User: A methionine opens the chain of the bacterial ribonuclease VapC, and it lies in the site considered here. How do swaps in a nanobody affect binding to this target?

Target: MIVTDANQLIYLYVRGGALTDRVDAVFRRDGDWAAPYLWRSEVRNALARMIRDSRIAMGEACAVLANAETLLKNQEYLVASPDVLALAIQSGCTAYDCEYVALAEALDVPLVTEDRDVLRAFPARAVSPEQFVKGG

Starting nanobody: QVQLVESGGGLVQAGGSLRLSCAASGSTGSVIVAGWYRQAPGKQRELVATISRSGTTRYADSVKGRFTISRDNAKNTVYLQMNSLKPEDTAVYYCRHNLRESPLFDEYWGQGTQVTVSS

A model of the two together, with the target as the first chain:
């Protein structure tokens, strides 16, 4: 089991390029993904920007959300607010990013992310897609 | 009330084998991840192995190839098969479950079982 961030869900279902190739390799290695409920708000926000930029249509964006909801069926979790706040204060990362870190800490599983600030702040917990695929 | 009961610990010679069991009793939600941890005297508790609800396993580097985690969903039991045991494996072994409890999830720990590996 891994925790994923919102960007990995975008790369998986908004197809294209090296980011999709890397996330496909992560999924092939471990298809058991978890996320905090915050993923919904973050994916919605990213898709809204992509619609405004004419990168995708409304129907495609809704399909991406439906696919991500299916993948994460019964794999969405609330995290304890004190844990999120402690991680944010210790690391200087946003509370949003620290929700994903807090979930991975509480389950004692890897967080797979391309976010360089998260990778730098949490090197024992967070791994890049490349590191995850090679380390296994 | 959820209870985790560990068994199968004891004294074994180096190179020997033990099988630890962790039985869950009471009302249980969905298992998210289950695992085994160990703590040697004067050391911090460390992860040994985990198994997810889908059966994906992870191991500490120090036990890869020697230890195998498994589960029996019908018995609500998680196992740790420990082969080629070394004196360095001497510790109290704890099982841990994360269970989904709406709207949160909780962790549960067993009482610990002593494993002692003699040279």
């Amino acid at each position: 089991m891994i925790v994923t961030d919102a960007n990995q869900l975008i790369y998986l279902y908004v197809r294209g390029g090296a980011l999709t190739d890397r996330v496909d390799a992560v999924f092939r290695r471990d298809g058991d993904w978890a996320a905090p409920y915050l993923w919904r708000s973050e994916v919605r926000n990213a898709l809204a920007r992509m619609i405004r930029d004419s990168r995708i249509a409304m129907g495609e964006a809704c399909a991406v959300l439906a696919n991500a909801e299916t993948l994460l069926k019964n794999q969405e979790y609330l995290v304890a607010s004190p844990d999120v706040l402690a991680l944010a204060i210790q690391s200087g990362c946003t509370a949003y990013d620290c929700e994903y870190v807090a979930l991975a800490e509480a389950l004692d599983v890897p967080l797979v992310t391309e976010d360089r600030d998260v990778l730098r702040a949490f090197p024992a917990r967070a791994v890049s897609p490349e590191q995850f695929v090679k380390g296994g | 009330q959820v209870q985790l009961v560990e068994s199968g610990g004891g004294l074994v010679q180096a190179g020997g084998s033990l099988r630890l069991s962790c039985a869950a009793s009471g009302s249980t939600g969905s298992v998210i991840v289950a695992g085994w941890y160990r703590q040697a005297p004067g050391k911090q508790r460390e992860l040994v192995a985990t198994i997810s609800r889908s059966g994906t396993t992870r191991y500490a580097d120090s036990v890869k190839g020697r230890f195998t985690i498994s589960r029996d969903n019908a018995k609500n039991t998680v196992y740790l098969q420990m082969n080629s045991l070394k004196p360095e494996d001497t510790a109290v072994y704890y099982c841990r479950h994360n269970l989904r409890e709406s709207p949160l999830f909780d962790e549960y720990w067993g009482q610990g079982t002593q494993v002692t590996v003699s040279s």

Model: Every structure and outcome here is computed, and none is measured. Each variant is built on the best design so far, the current lead, and compared with it. Numbering runs sequentially along each chain, with no antibody scheme.

User: Does I32A reduce how well the binder holds onto the target?

Model: Yes, the predicted hold is reduced. The swap trims a hydrophobic side chain in CDR1 to a methyl group. Neither design has a reliable pose, so contacts cannot explain the loss. The starting design remains the lead.

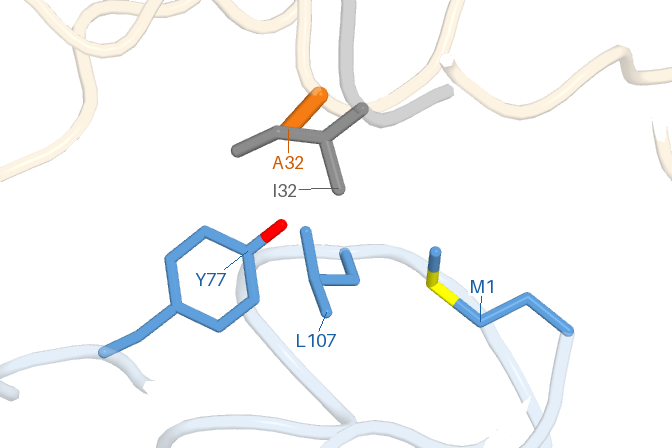
I32A near the target's Met1, Tyr77 and Leu107, with the old side chain gray, the new one orange and target residues blue. Dashes in these pictures mark polar contacts in a single prediction; some don't hold up in repeat predictions, and the text doesn't count them.

User: Good or bad for binding: R53Y/S54Y?

Model: Bad, by prediction. Two aromatic rings replace a charged and a small polar side chain in CDR2. The placement stays uncertain, leaving the cause open, and both swaps are dropped.

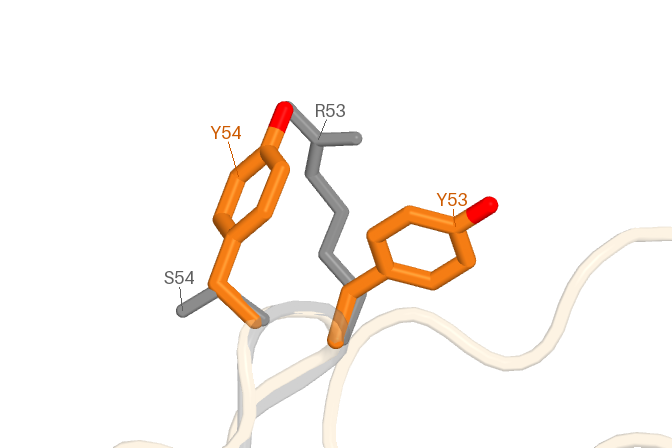
R53Y/S54Y, with the old binder laid onto the new pose and no target residue close enough to draw.

User: Sort V33I into one of three bins: stronger binder, weaker binder, or no change.

Model: Stronger binder, as modelled. The nanobody now takes a credible pose, with Ile33 of CDR1 resting against the target's Met1. The extra carbon may help it reach that greasy side chain. This becomes the current lead.

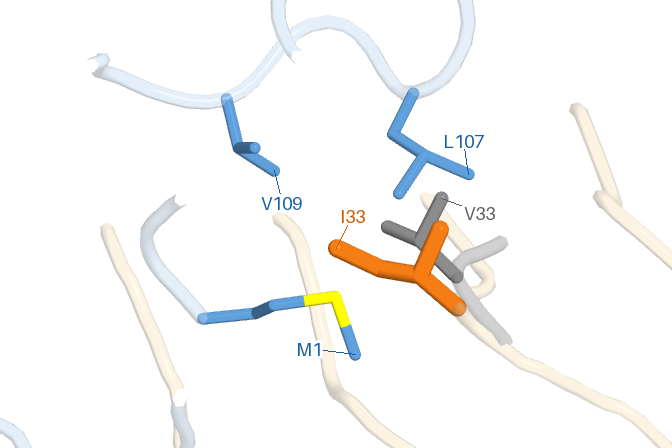
V33I with the target's Met1, Leu107 and Val109.

User: Does T56S/L104Y loosen the binder's hold?

Model: No, the predicted hold becomes firmer. In CDR2, Thr56 leans on the target's Asp32, whereas Ser56 hydrogen-bonds to the target's Asp30 and Met1 backbone. In CDR3, Leu104 only grazes the target's Leu78, while Tyr104 lies against it. Better hydroxyl placement or the broad ring could be responsible. Both swaps carry forward.

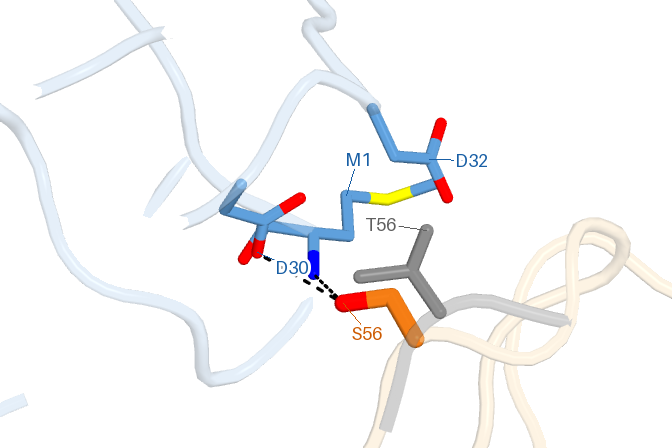
T56S with the target's Met1, Asp30 and Asp32.

User: Is R58K/R100W good or bad for binding?

Model: Very bad, in the prediction, and no reliable pose survives. In the lead, Arg58 of CDR2 hydrogen-bonds to the target's Asp108 backbone and rests on Pro110, while Arg100 of CDR3 bonds to the target's Asn74 backbone. Lysine keeps the charge but is shorter, and tryptophan is bulky and neutral, so either may fail to reproduce those bonds. Both arginines stay.

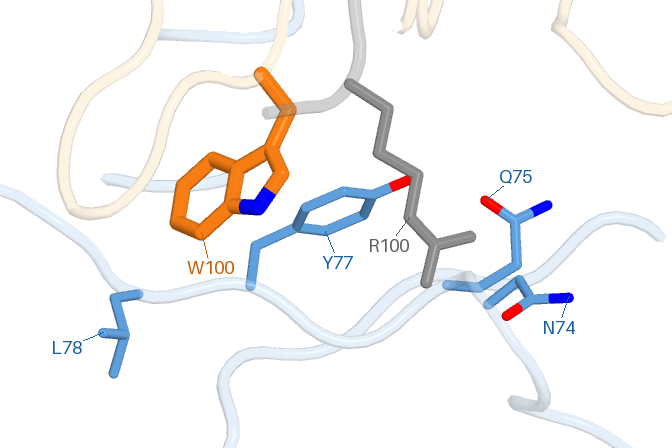
R100W with the target's Asn74, Gln75, Tyr77 and Leu78.

User: Where does S52D/F105W belong: stronger, weaker or unchanged?

Model: Much weaker, as computed. Trp105 in CDR3 touches the same target residues as Phe105: Tyr77, Leu103, Ala106 and Leu107. In CDR2, Ser52 hydrogen-bonds to the target's Asp32, but Asp52 puts a negative charge beside both Asp32 and Asp30. It gains a bond to the Met1 backbone, while the binder's Ser54 and Ser56 lose their bonds to the target. Repulsion is a plausible cause, though tryptophan may contribute. Neither is kept.

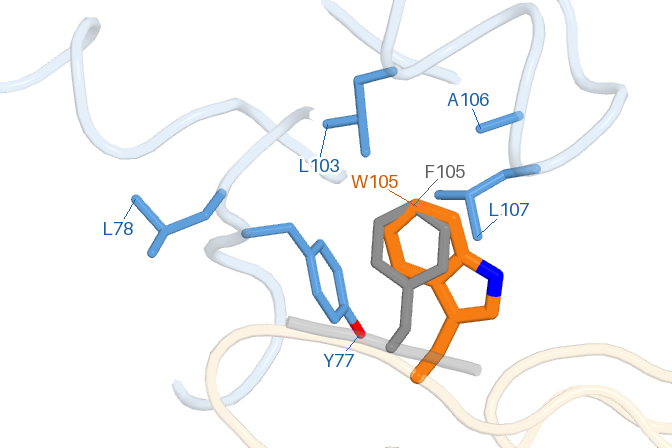
F105W with the target's Tyr77, Leu78, Leu103, Ala106 and Leu107.

User: Does F105P weaken the grip on the target?

Model: No, the modelled grip is firmer. Proline covers less than phenylalanine, keeping the target's Tyr77 and Leu107 but giving up Leu103 and Ala106. However, the binder's Asn98 gains a hydrogen bond to the Ala106 backbone, and its Tyr104 reaches the target's Val79. The compact, rigid residue may help CDR3 settle into place. This is the new lead.

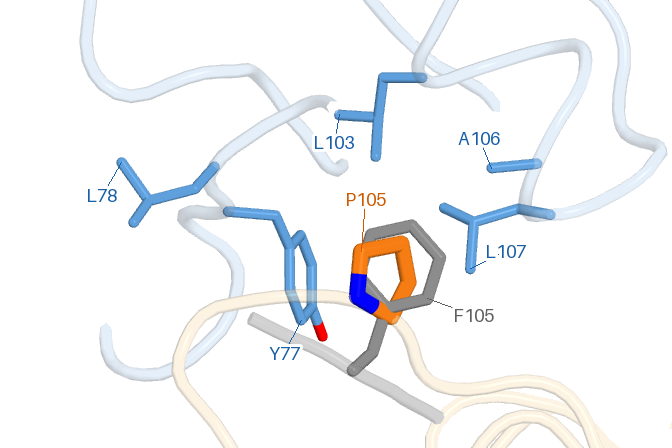
F105P with the target's Tyr77, Leu78, Leu103, Ala106 and Leu107.

User: Good or bad for binding: R96Y?

Model: Very bad, by prediction. Arg96, at the base of CDR3, hydrogen-bonds to the backbone of the target's Ala106 and Leu107. With tyrosine, the pose becomes unreliable, probably because a stiff ring cannot reach those carbonyls as arginine's flexible, positive side chain does. The lead keeps Arg96.

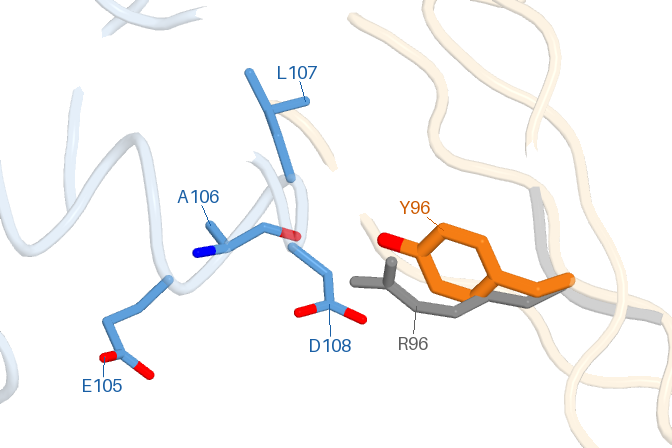
R96Y laid onto the earlier pose, with the target's Glu105, Ala106, Leu107 and Asp108.

User: Which bin takes I33V/N98S: stronger, weaker or no change?

Model: Weaker, by a large predicted margin. The lead's Ile33 only brushes the target's Met1, Leu107 and Val109, and Val33 settles against Val109. Asn98 in CDR3 bonds to the target's Ala106 backbone and rests on Leu107, but Ser98 hardly reaches either. The binder's Ser56 also loses its bond to Met1. Shortening both side chains may loosen the fit, and the pair is discarded.

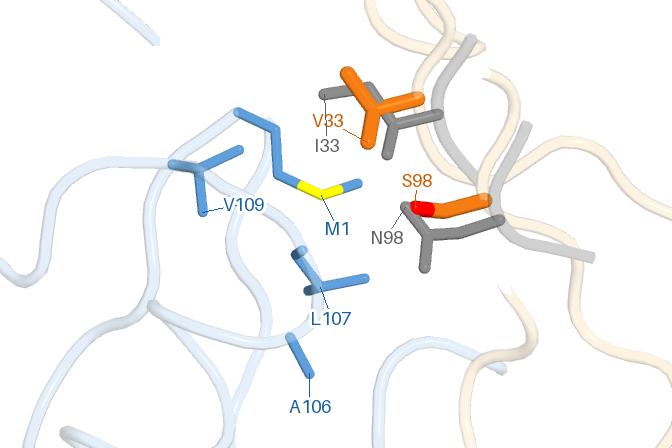
I33V/N98S with the target's Met1, Ala106, Leu107 and Val109.

User: Does R58A/P103M reduce the binder's hold?

Model: Yes, the computed hold is reduced. Ala58 gives up arginine's contacts with the target's Asp108 and Pro110. Met103 in CDR3 preserves proline's backbone-to-backbone hydrogen bond with the target's Leu78 and adds contact with the target's Tyr37. The missing arginine seems the likelier cause, though the pair cannot prove it. The lead is unchanged.

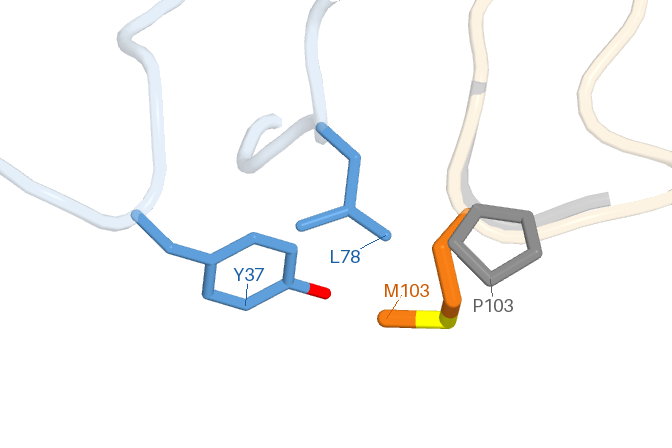
P103M with the target's Tyr37 and Leu78.

User: Is I32L/P103I good or bad for binding?

Model: Very bad, as modelled. Ile32 nestles among the target's Met1, Tyr77 and Leu107, and Leu32 loses Leu107. Ile103 keeps proline's contacts with the target's Leu78. Elsewhere, the binder's Ser56 and Asn98 lose backbone bonds to the target. Different branching at either position may shift the fit, and neither swap is retained.

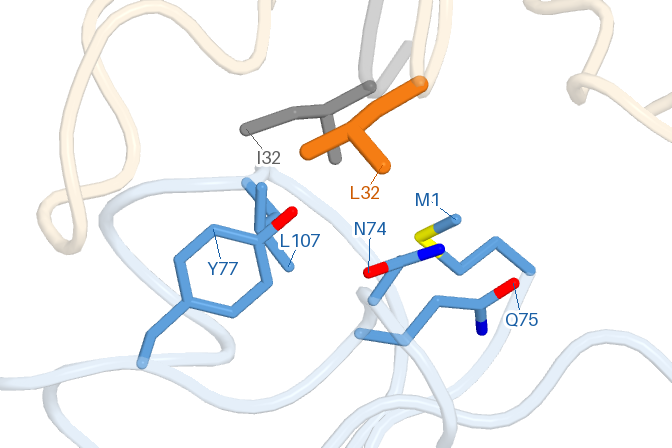
I32L with the target's Met1, Asn74, Gln75, Tyr77 and Leu107.

User: Sort R53K/R58F: stronger binder, weaker binder or no change.

Model: A much weaker binder is predicted, with no dependable pose. Arg53 only skims the target's Asp32 and the stretch from Lys73 to Gln75. Arg58 bonds to the target's Asp108 backbone, which a phenylalanine side chain cannot do. That makes position 58 the stronger suspect. Both swaps are dropped.

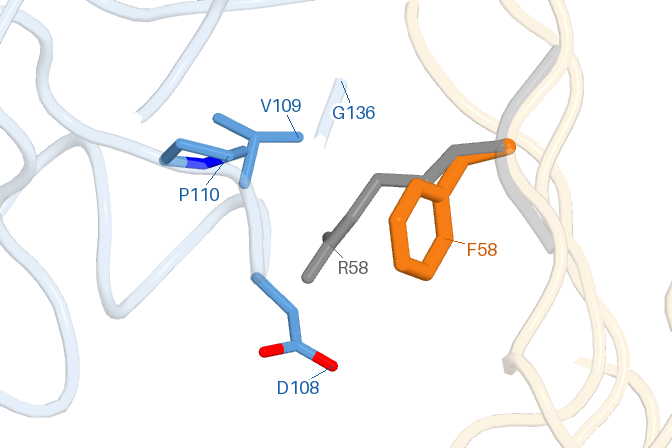
R58F laid onto the earlier pose, with the target's Asp108, Val109, Pro110 and Gly136.

User: Does N98S/R100L make the hold weaker?

Model: Yes, the predicted hold is greatly reduced. This time Ser98 keeps asparagine's contacts with the target's Ala106 and Leu107. Leu100 still lies on the target's Tyr77 but cannot make arginine's bond to the Glu76 backbone. The binder's Pro103 also lets go of the target's Leu78, and its Arg96 loses the Leu107 bond, suggesting a wider disturbance of CDR3. The current lead stands.

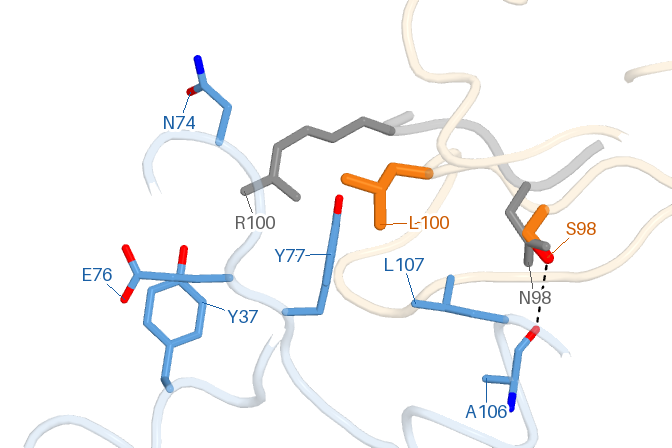
N98S/R100L with the target's Tyr37, Asn74, Glu76, Tyr77, Ala106 and Leu107.

User: Good or bad for binding: I32E?

Model: Very bad, as computed, and the pose is no longer trustworthy. Glutamate puts a charge where isoleucine meets the target's Met1, Tyr77 and Leu107. Burying it in that hydrophobic patch is probably costly. Ile32 stays.

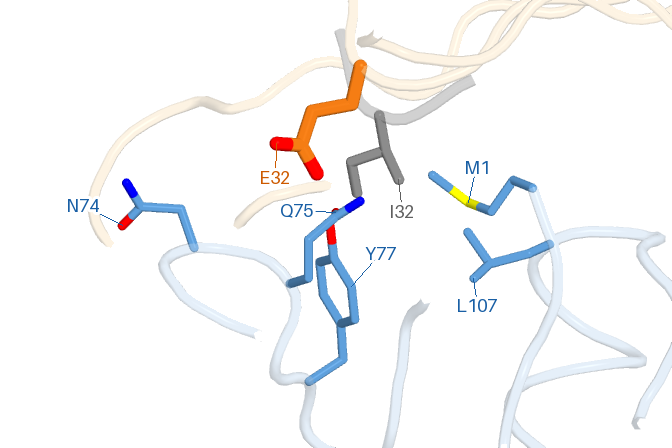
I32E laid onto the earlier pose, with the target's Met1, Asn74, Gln75, Tyr77 and Leu107.

User: Is S54R/P103G stronger, weaker or unchanged?

Model: Stronger, by prediction. Ser54 hydrogen-bonds to the target's Asp32, while the longer Arg54 lies along Asp32 and Gln75 and bonds to the Leu71 backbone. Gly103 gives up proline's packing on the target's Leu78 but keeps the backbone bond, which needs no side chain. Arginine's reach or glycine's flexibility could explain the gain. Both join the lead.

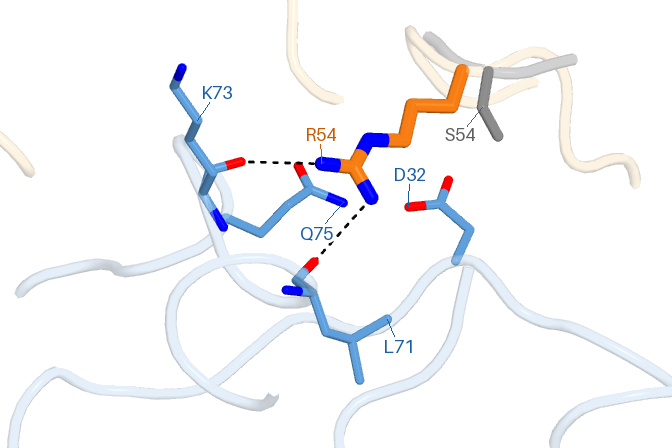
S54R with the target's Asp32, Leu71, Lys73 and Gln75.

User: Does T28S/R100E reduce how well the binder holds on?

Model: Yes, the modelled hold is greatly reduced, and no reliable pose remains. Thr28 in CDR1 has no lasting target contact. Arg100, however, hydrogen-bonds to the target's Tyr37 and Glu76 backbone and rests on Tyr77. Reversing its charge near Glu76 is the likelier cause. Neither swap is kept.

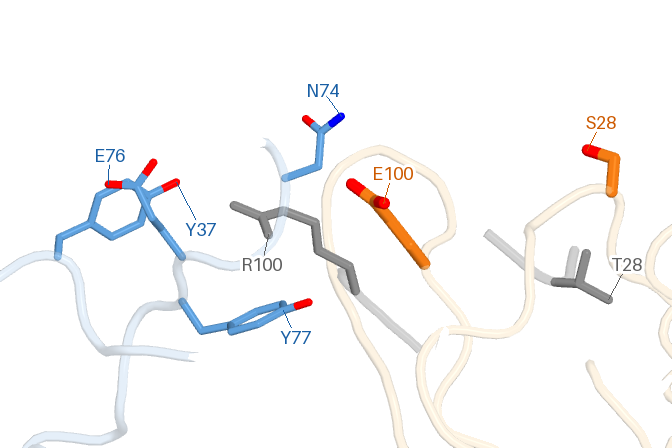
T28S/R100E laid onto the earlier pose, with the target's Tyr37, Asn74, Glu76 and Tyr77.

User: Which design is best overall?

Model: The one carrying V33I/S54R/T56S/P103G/L104Y/F105P. It is predicted to bind far better than the start, with a confidently modelled interface.

Final nanobody: QVQLVESGGGLVQAGGSLRLSCAASGSTGSVIIAGWYRQAPGKQRELVATISRRGSTRYADSVKGRFTISRDNAKNTVYLQMNSLKPEDTAVYYCRHNLRESGYPDEYWGQGTQVTVSS

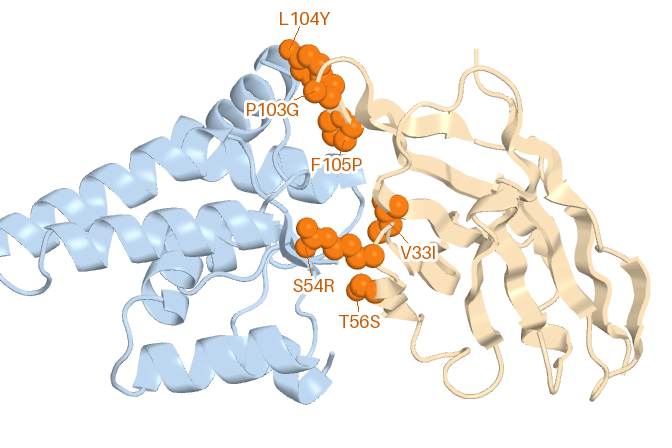
The final complex, with the target pale blue, the binder pale orange and side chains that differ from the start as orange spheres.

User: What does this target want from a binder?

Model: The predictions favor a snug hydrophobic fit surrounded by hydrogen bonds, many to the target's backbone. The binder's Ile32 fills the patch formed by the target's Met1, Tyr77 and Leu107, and isoleucine beats valine next door at 33. In CDR3, compact Pro105 meets the target's Leu107, Tyr104 covers Leu78 and Val79, and Gly103 bonds to the Leu78 backbone.

Long hydrogen-bond donors appear to suit the exposed backbone. The binder's Arg54 reaches the target's Leu71, Arg58 reaches Asp108, Arg96 and Asn98 reach Ala106, and Arg100 reaches Glu76. Small hydroxyls at binder positions 52 and 56 suit the target's acidic Asp30 and Asp32, and the framework's Tyr37 bonds to the target's Asp108.

The predictions disfavor shrinking or charging Ile32 and replacing Arg96, each tested alone. On evidence from paired swaps only, they also favor keeping Arg58, Asn98 and Arg100, and keeping negative charge away from binder position 52.